# A helical minibinder against a bacterial 4Fe-4S dicluster protein

The target was a bacterial 4Fe-4S dicluster domain-containing protein, or possibly one domain of it.

Target sequence: MDVKTLIIHPEKCNNCGDCETACIKTRTSLTSPGLSCIRILKSNEDEEFFFPVACKQCENAPCLATCPKEAIYRDVELDRVLIDRQKCVGCGMCVSACPFGAMKLDKQKAKSYKCDLCDGSPECVKVCEPRAIEYQTFEMLKRPNMVHVAGKLARLAKP

Starting binder, a two-helix protein of 63 residues: HELDLEQMSYEELLELAMIVYEQEVMKAAAEGKINDEVFQEILDRAIAKAKYAHEQNERRKNQ

In silico complex, binder last:
């Protein structure tokens, strides 16, 4: 059975911010107001480039590995990484461990928070009119070739 | 089927740049060197490379 994940198409993002707003509303019962699990990065090199960044639900999750209270675990039903809020003490080690900046600390509640895919019905996807964020099975066709070709891009001497 | 940079649209080059971005932030995190400035620097460098590759592709087409 193919498991769904968030698929990001930065080239379609128009920086409307609706995904952040929707995520904040969904989180209000669990986090302090104004906190979102998704954010839009903007490039200084291309002012029309916007990159929605969300948790990748990593297979070998650094946040899970570093948690000193073992509060972070994998949910096999939706293949996602979750935080047990009763065990979490808000130490922030998982925030430092996440390479994508997708793990957050709610300082007011002293708890970490992260995307839980809205239990399989992501609100950020529902509000994203340009479809820059989708919840789909992982597409295999481009990924192996793209990784190899990405290496070529990375090795360009200029800039 | 192997893709080559010379055959890619700007949109495809930006997709590659995001792969580069992700690889570089993972390296920086493993070295304990992540913060908002590092994220921004890595992103901007990856986008700059995609822009450069795109410009080279456009020059070849206009010869």
């Amino acid at each position: 059975m193919d498991v769904k994940t968030l698929i990001i198409h930065p080239e379609k993002c128009n920086n409307c911010g609706d995904c952040e707003t929707a995520c904040i509303k969904t989180r209000t019962s669990l986090t302090s107001p104004g906190l979102s699990c998704i954010r839009i990065l903007k490039s200084n090199e291309d002012e029309e480039f916007f990159f929605p960044v969300a948790c990748k639900q990593c297979e070998n999750a650094p946040c899970l590995a570093t948690c000193p209270k073992e509060a972070i675990y994998r949910d096999v039903e939706l293949d996602r990484v979750l935080i047990d809020r009763q065990k979490c003490v808000g130490c922030g080690m998982c925030v430092s461990a996440c390479p994508f900046g997708a793990m957050k600390l709610d300082k007011q509640k002293a708890k970490s928070y992260k995307c839980d895919l809205c239990d399989g019905s992501p609100e950020c996807v529902k509000v994203c009119e340009p479809r820059a964020i989708e919840y789909q099975t992982f597409e295999m066709l481009k990924r192996p070739n793209m990784v190899h070709v990405a290496g070529k891009l990375a090795r360009l001497a200029k800039p | 089927h192997e893709l080559d940079l010379e055959q890619m649209s700007y949109e495809e080059l930006l997709e590659l740049a995001m792969i580069v971005y992700e690889q570089e932030v993972m390296k920086a995190a493993a070295e304990g060197k992540i913060n908002d400035e590092v994220f921004q620097e890595i992103l901007d460098r990856a986008i700059a490379k995609a822009k450069y590759a795109h410009e080279q592709n456009e020059r070849r087409k206009n010869q």

The site on the target comprised strands bearing Leu41, Phe49 and Phe51, a polar loop from Ser43 to Asp46, a loop bearing Pro99 and Phe100, and a helical face from Met146 to Ala154. Every structure and binding effect described here came from a predictive model, with nothing measured experimentally. Each design was compared with the best one so far, called the template.

## Phenylalanine in place of Tyr21

Phenylalanine in place of Tyr21, in the binder's first helix, gave a predicted gain. Tyrosine had rested against target Phe51, while phenylalanine touched Phe100 as well. Removing the hydroxyl probably suited these nonpolar surroundings, and the design became the template.

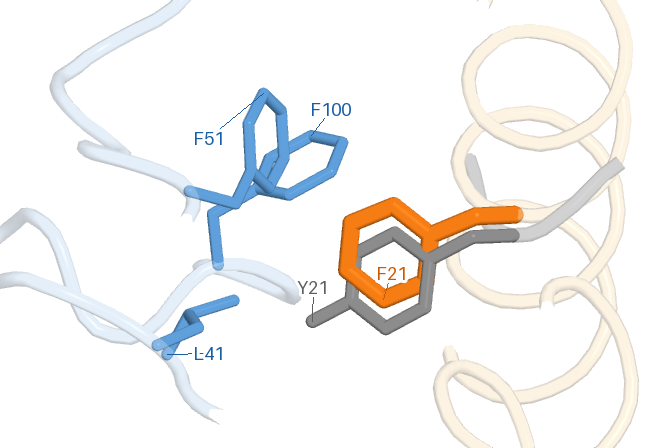
Phenylalanine (orange) in place of Tyr21 (gray), with target Leu41, Phe51 and Phe100 (blue). Only one of the repeated predictions is pictured each time, with dashes for its possible hydrogen bonds; the discussion ignores those that don't recur across predictions.

## Aspartate in place of Phe39

Predicted binding was reduced by aspartate in place of Phe39, in the second helix. The ring had covered target Leu41, Pro99 and Phe100, whereas aspartate formed a salt bridge with target Arg39. The ion pair apparently could not repay the lost packing, so phenylalanine stayed.

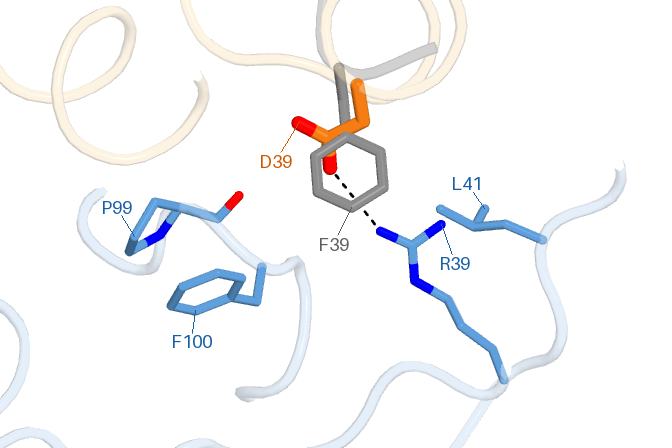
Aspartate in place of Phe39, with target Arg39, Leu41, Pro99 and Phe100.

## Tyrosine in place of His1

Tyrosine in place of His1 left predicted binding unchanged. The terminal histidine had only grazed target Asn145, and tyrosine found no lasting partner. It was not retained.

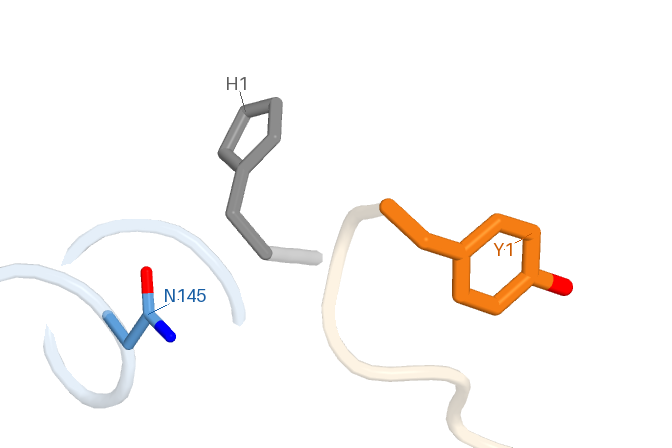
Tyrosine in place of His1, with target Asn145.

## Valine in place of Ile47

Valine in place of Ile47, in the second helix, improved predicted binding and was carried forward. Isoleucine had met target Glu45 and Phe49, while valine met Ser43, Glu45 and Phe51. Binder Leu43 also gained contact with target Ser43, suggesting that the smaller side chain let the helix settle more snugly.

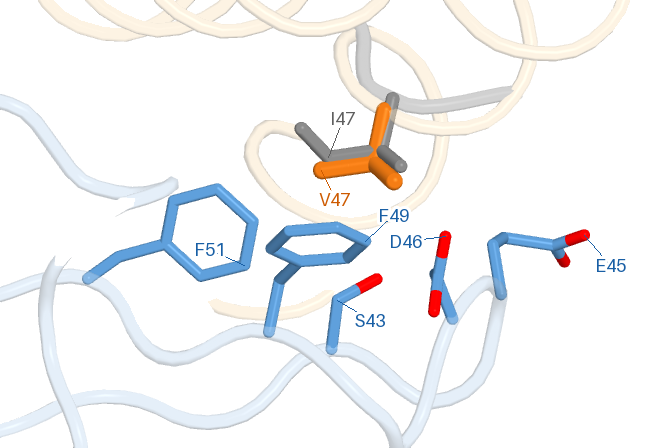
Valine in place of Ile47, with target Ser43, Glu45, Phe49 and Phe51.

## Asparagine in place of Glu22

Asparagine in place of Glu22, in the first helix, made little predicted difference and was set aside. The neutral amide still touched target Phe100 but lost glutamate's salt bridge to Lys56. A new bridge between binder Glu12 and target Arg143 may have compensated.

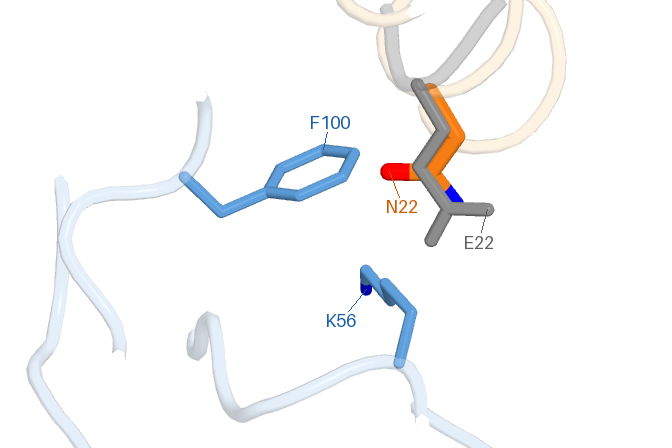
Asparagine in place of Glu22, with target Lys56 and Phe100.

## Phenylalanine in place of Ile19

Predicted binding held steady with phenylalanine in place of Ile19. Both side chains reached from the first helix to target Met146 and Ala150, so the larger ring added no partner of its own. The template kept isoleucine.

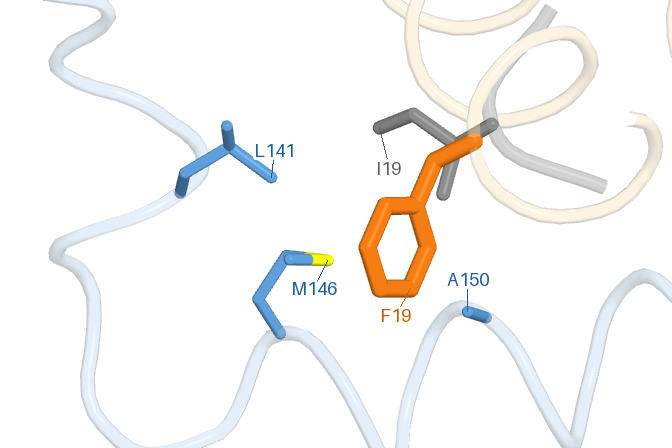
Phenylalanine in place of Ile19, with target Leu141, Met146 and Ala150.

## Glutamate in place of Leu43

Glutamate in place of Leu43, in the second helix, caused a large predicted loss and was dropped. Leucine had nestled among target Leu41, Ser43 and Phe51. The variant could not be placed reliably, so its contacts were unknown, but burying a charge against nonpolar side chains was a likely cost.

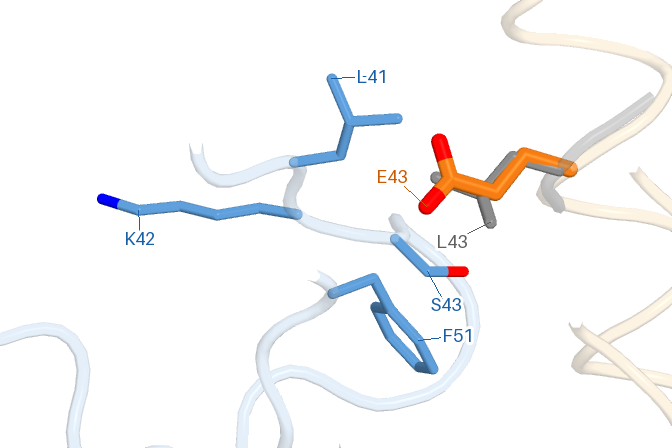
Glutamate in place of Leu43, overlaid on the template's pose, with target Leu41, Lys42, Ser43 and Phe51.

## Tyrosine in place of Leu16

With tyrosine in place of Leu16, in the first helix, predicted binding was about the same. The ring lay on target Met146, Val149 and Ala150, just as leucine had, and was not adopted.

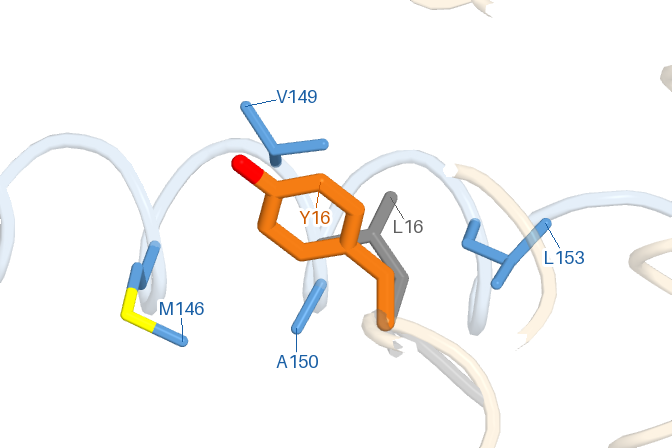
Tyrosine in place of Leu16, with target Met146, Val149 and Ala150.

## Methionine in place of Leu16

Methionine in place of Leu16 brought neither a predicted gain nor a loss. Its flexible chain met the same target residues, suggesting a surface tolerant of different shapes. Leucine remained in the template.

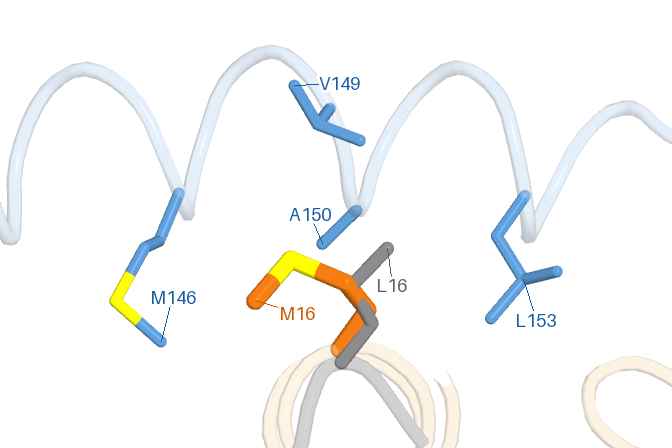
Methionine in place of Leu16, with target Met146, Val149 and Ala150.

## Isoleucine in place of Val20

Isoleucine in place of Val20 had no clear predicted effect and was not kept. Valine already joined the first helix to target Ala150, Leu153 and Ala154, and the extra carbon reached nothing new.

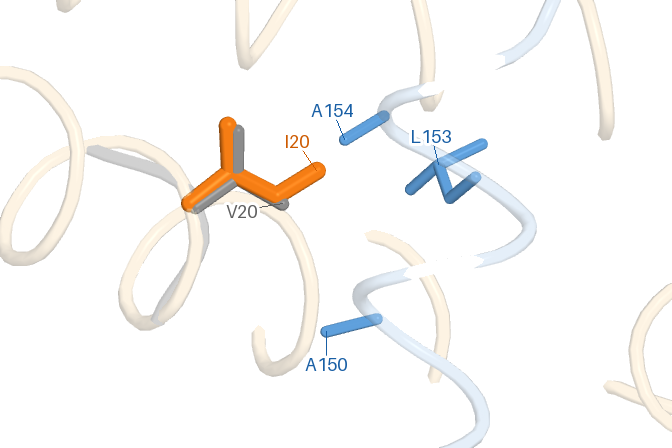
Isoleucine in place of Val20, with target Ala150, Leu153 and Ala154.

## Methionine in place of Tyr52

Predicted binding was unchanged by methionine in place of Tyr52, in the second helix. Tyrosine had touched target Pro159, while methionine lay along Leu156 through Pro159. Broader contact with a possibly mobile chain end seemed to be worth little, and tyrosine stayed.

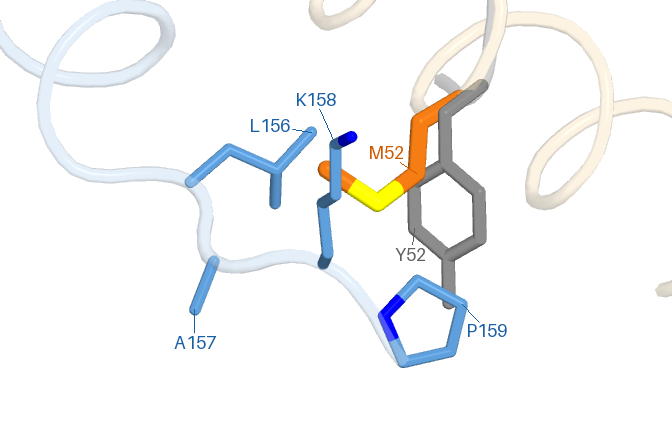
Methionine in place of Tyr52, with target Leu156, Ala157, Lys158 and Pro159.

## Glutamate in place of Leu13 and Tyr52, aspartate in place of Phe39 and Ala48

Glutamate in place of Leu13 and Tyr52, together with aspartate in place of Phe39 and Ala48, sharply reduced predicted binding. In the template, Leu13 had only brushed target Leu153, but Phe39 had met target Arg39, Leu41 and Phe100. Binder Ala48 and Tyr52 had both touched target Pro159, with Ala48 also against target Glu45.

No dependable arrangement of the complex emerged, and the design was discarded. Lost packing and repulsion from Glu45 were plausible causes, although only the aspartate at position 39 had been tested alone.

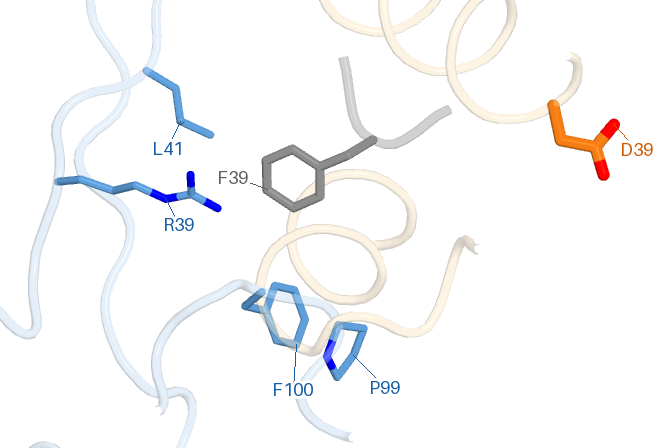
Aspartate in place of Phe39, overlaid on the template's pose, with target Arg39, Leu41, Pro99 and Phe100.

## Arginine in place of Glu2

Arginine in place of Glu2, in the binder's opening loop, left predicted binding much as it was. A glancing contact with target Lys152 gave way to a hydrogen bond with His148, perhaps too exposed to water to matter. The template was unaltered.

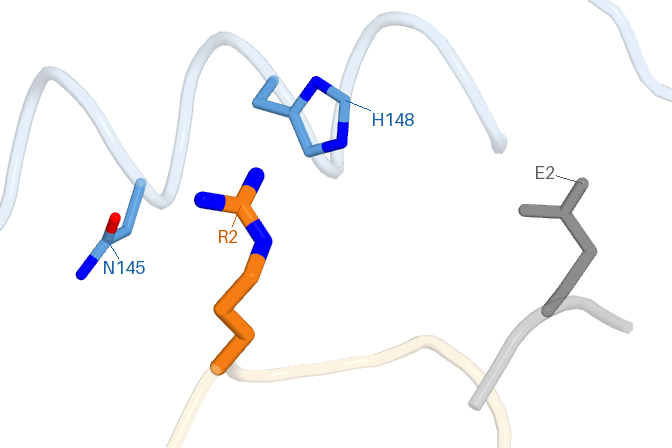
Arginine in place of Glu2, with the template overlaid on the new pose, beside target Asn145 and His148.

## Phenylalanine in place of Tyr10

Phenylalanine in place of Tyr10, early in the first helix, was neutral for predicted binding and was not carried forward. The ring stayed against target Phe49 but lost its hydrogen bond to Asp46. That bond appeared dispensable, though new contacts from the binder's opening loop may have offset its loss.

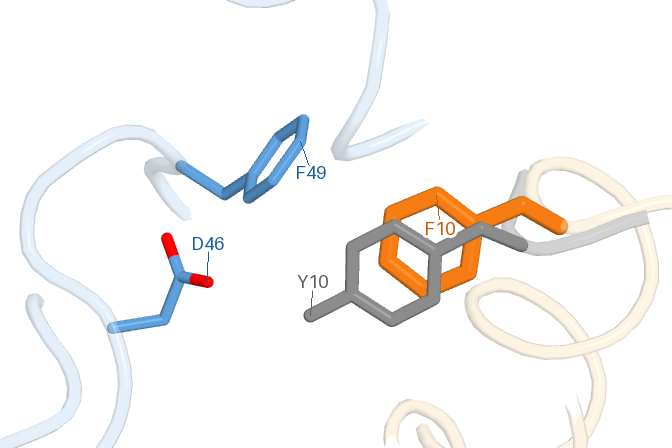
Phenylalanine in place of Tyr10, with target Asp46 and Phe49.

## Phenylalanine in place of Leu43

Phenylalanine in place of Leu43 produced a predicted gain and entered the template. It kept leucine's contacts with target Leu41, Ser43 and Phe51 and added Lys42 and Phe49. Fuller coverage of a largely nonpolar patch was the likely reason, consistent with the result for glutamate.

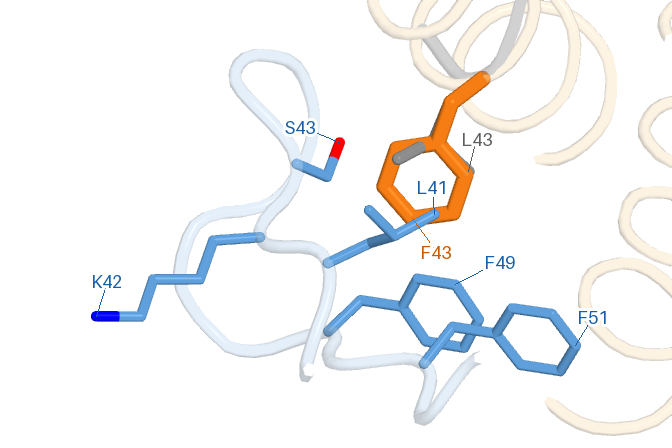
Phenylalanine in place of Leu43, with target Leu41, Lys42, Ser43, Phe49 and Phe51.

## Tryptophan in place of Glu2, serine in place of Glu11, arginine in place of Leu16 and Phe39

Tryptophan in place of Glu2, serine in place of Glu11, and arginine in place of both Leu16 and Phe39 together improved predicted binding, and all were kept. Neither residue at position 2 held a steady contact. Serine largely withdrew from the target's own Glu11, possibly easing repulsion, while binder Arg16 preserved the packing against target Met146, Val149 and Ala150.

Binder Arg39 lost contact with target Leu41 and lay near the like-charged target Arg39, but it still touched Phe100 and formed a hydrogen bond to the Pro99 backbone. Given the earlier loss with aspartate, reaching this loop may have mattered more than pairing charges. Elsewhere, binder Glu22 gained a salt bridge to target Arg143. No single substitution could be credited.

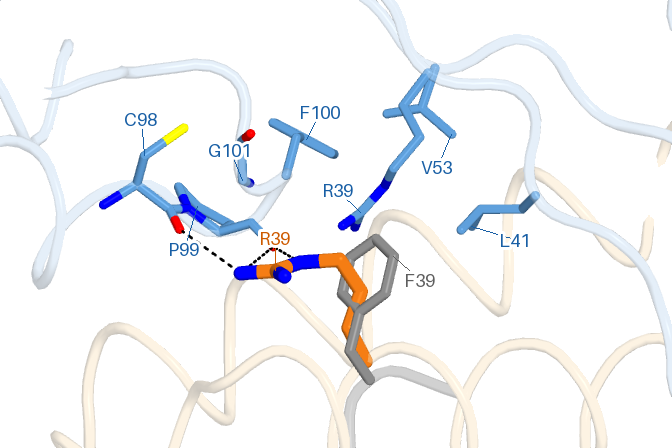
Arginine in place of Phe39, with target Arg39, Leu41, Pro99 and Phe100.

## The resulting design

This last design was the best overall, with a large predicted gain over the start and a confidently modelled interface.

Final binder sequence: HWLDLEQMSYSELLERAMIVFEQEVMKAAAEGKINDEVRQEIFDRAVAKAKYAHEQNERRKNQ

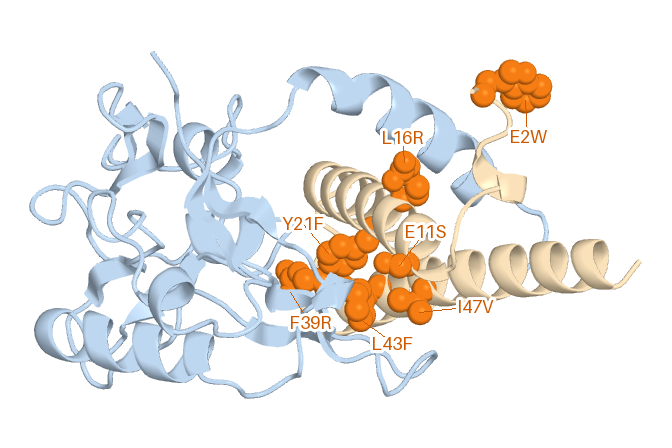
The whole complex, with the target pale blue, the binder pale orange and side chains that differ from the start as orange spheres.

## What the target asked of a binder

The predictions favored nonpolar side chains over target Leu41, Phe49 and Phe51: phenylalanine at binder positions 21 and 43, and the compact valine at 47. Position 39 appeared to need a side chain long enough to reach target Phe100, either phenylalanine or, as tested only in combination, arginine.

Binder positions 16, 19 and 20 covered the target helix and accepted each alternative tried, all of which offered hydrocarbon surface for packing. Single substitutions at positions 1, 2, 10, 22 and 52 made little predicted difference. The predictions disfavored acidic side chains at binder positions 39 and, especially, 43, even when aspartate at 39 gained a salt bridge in return.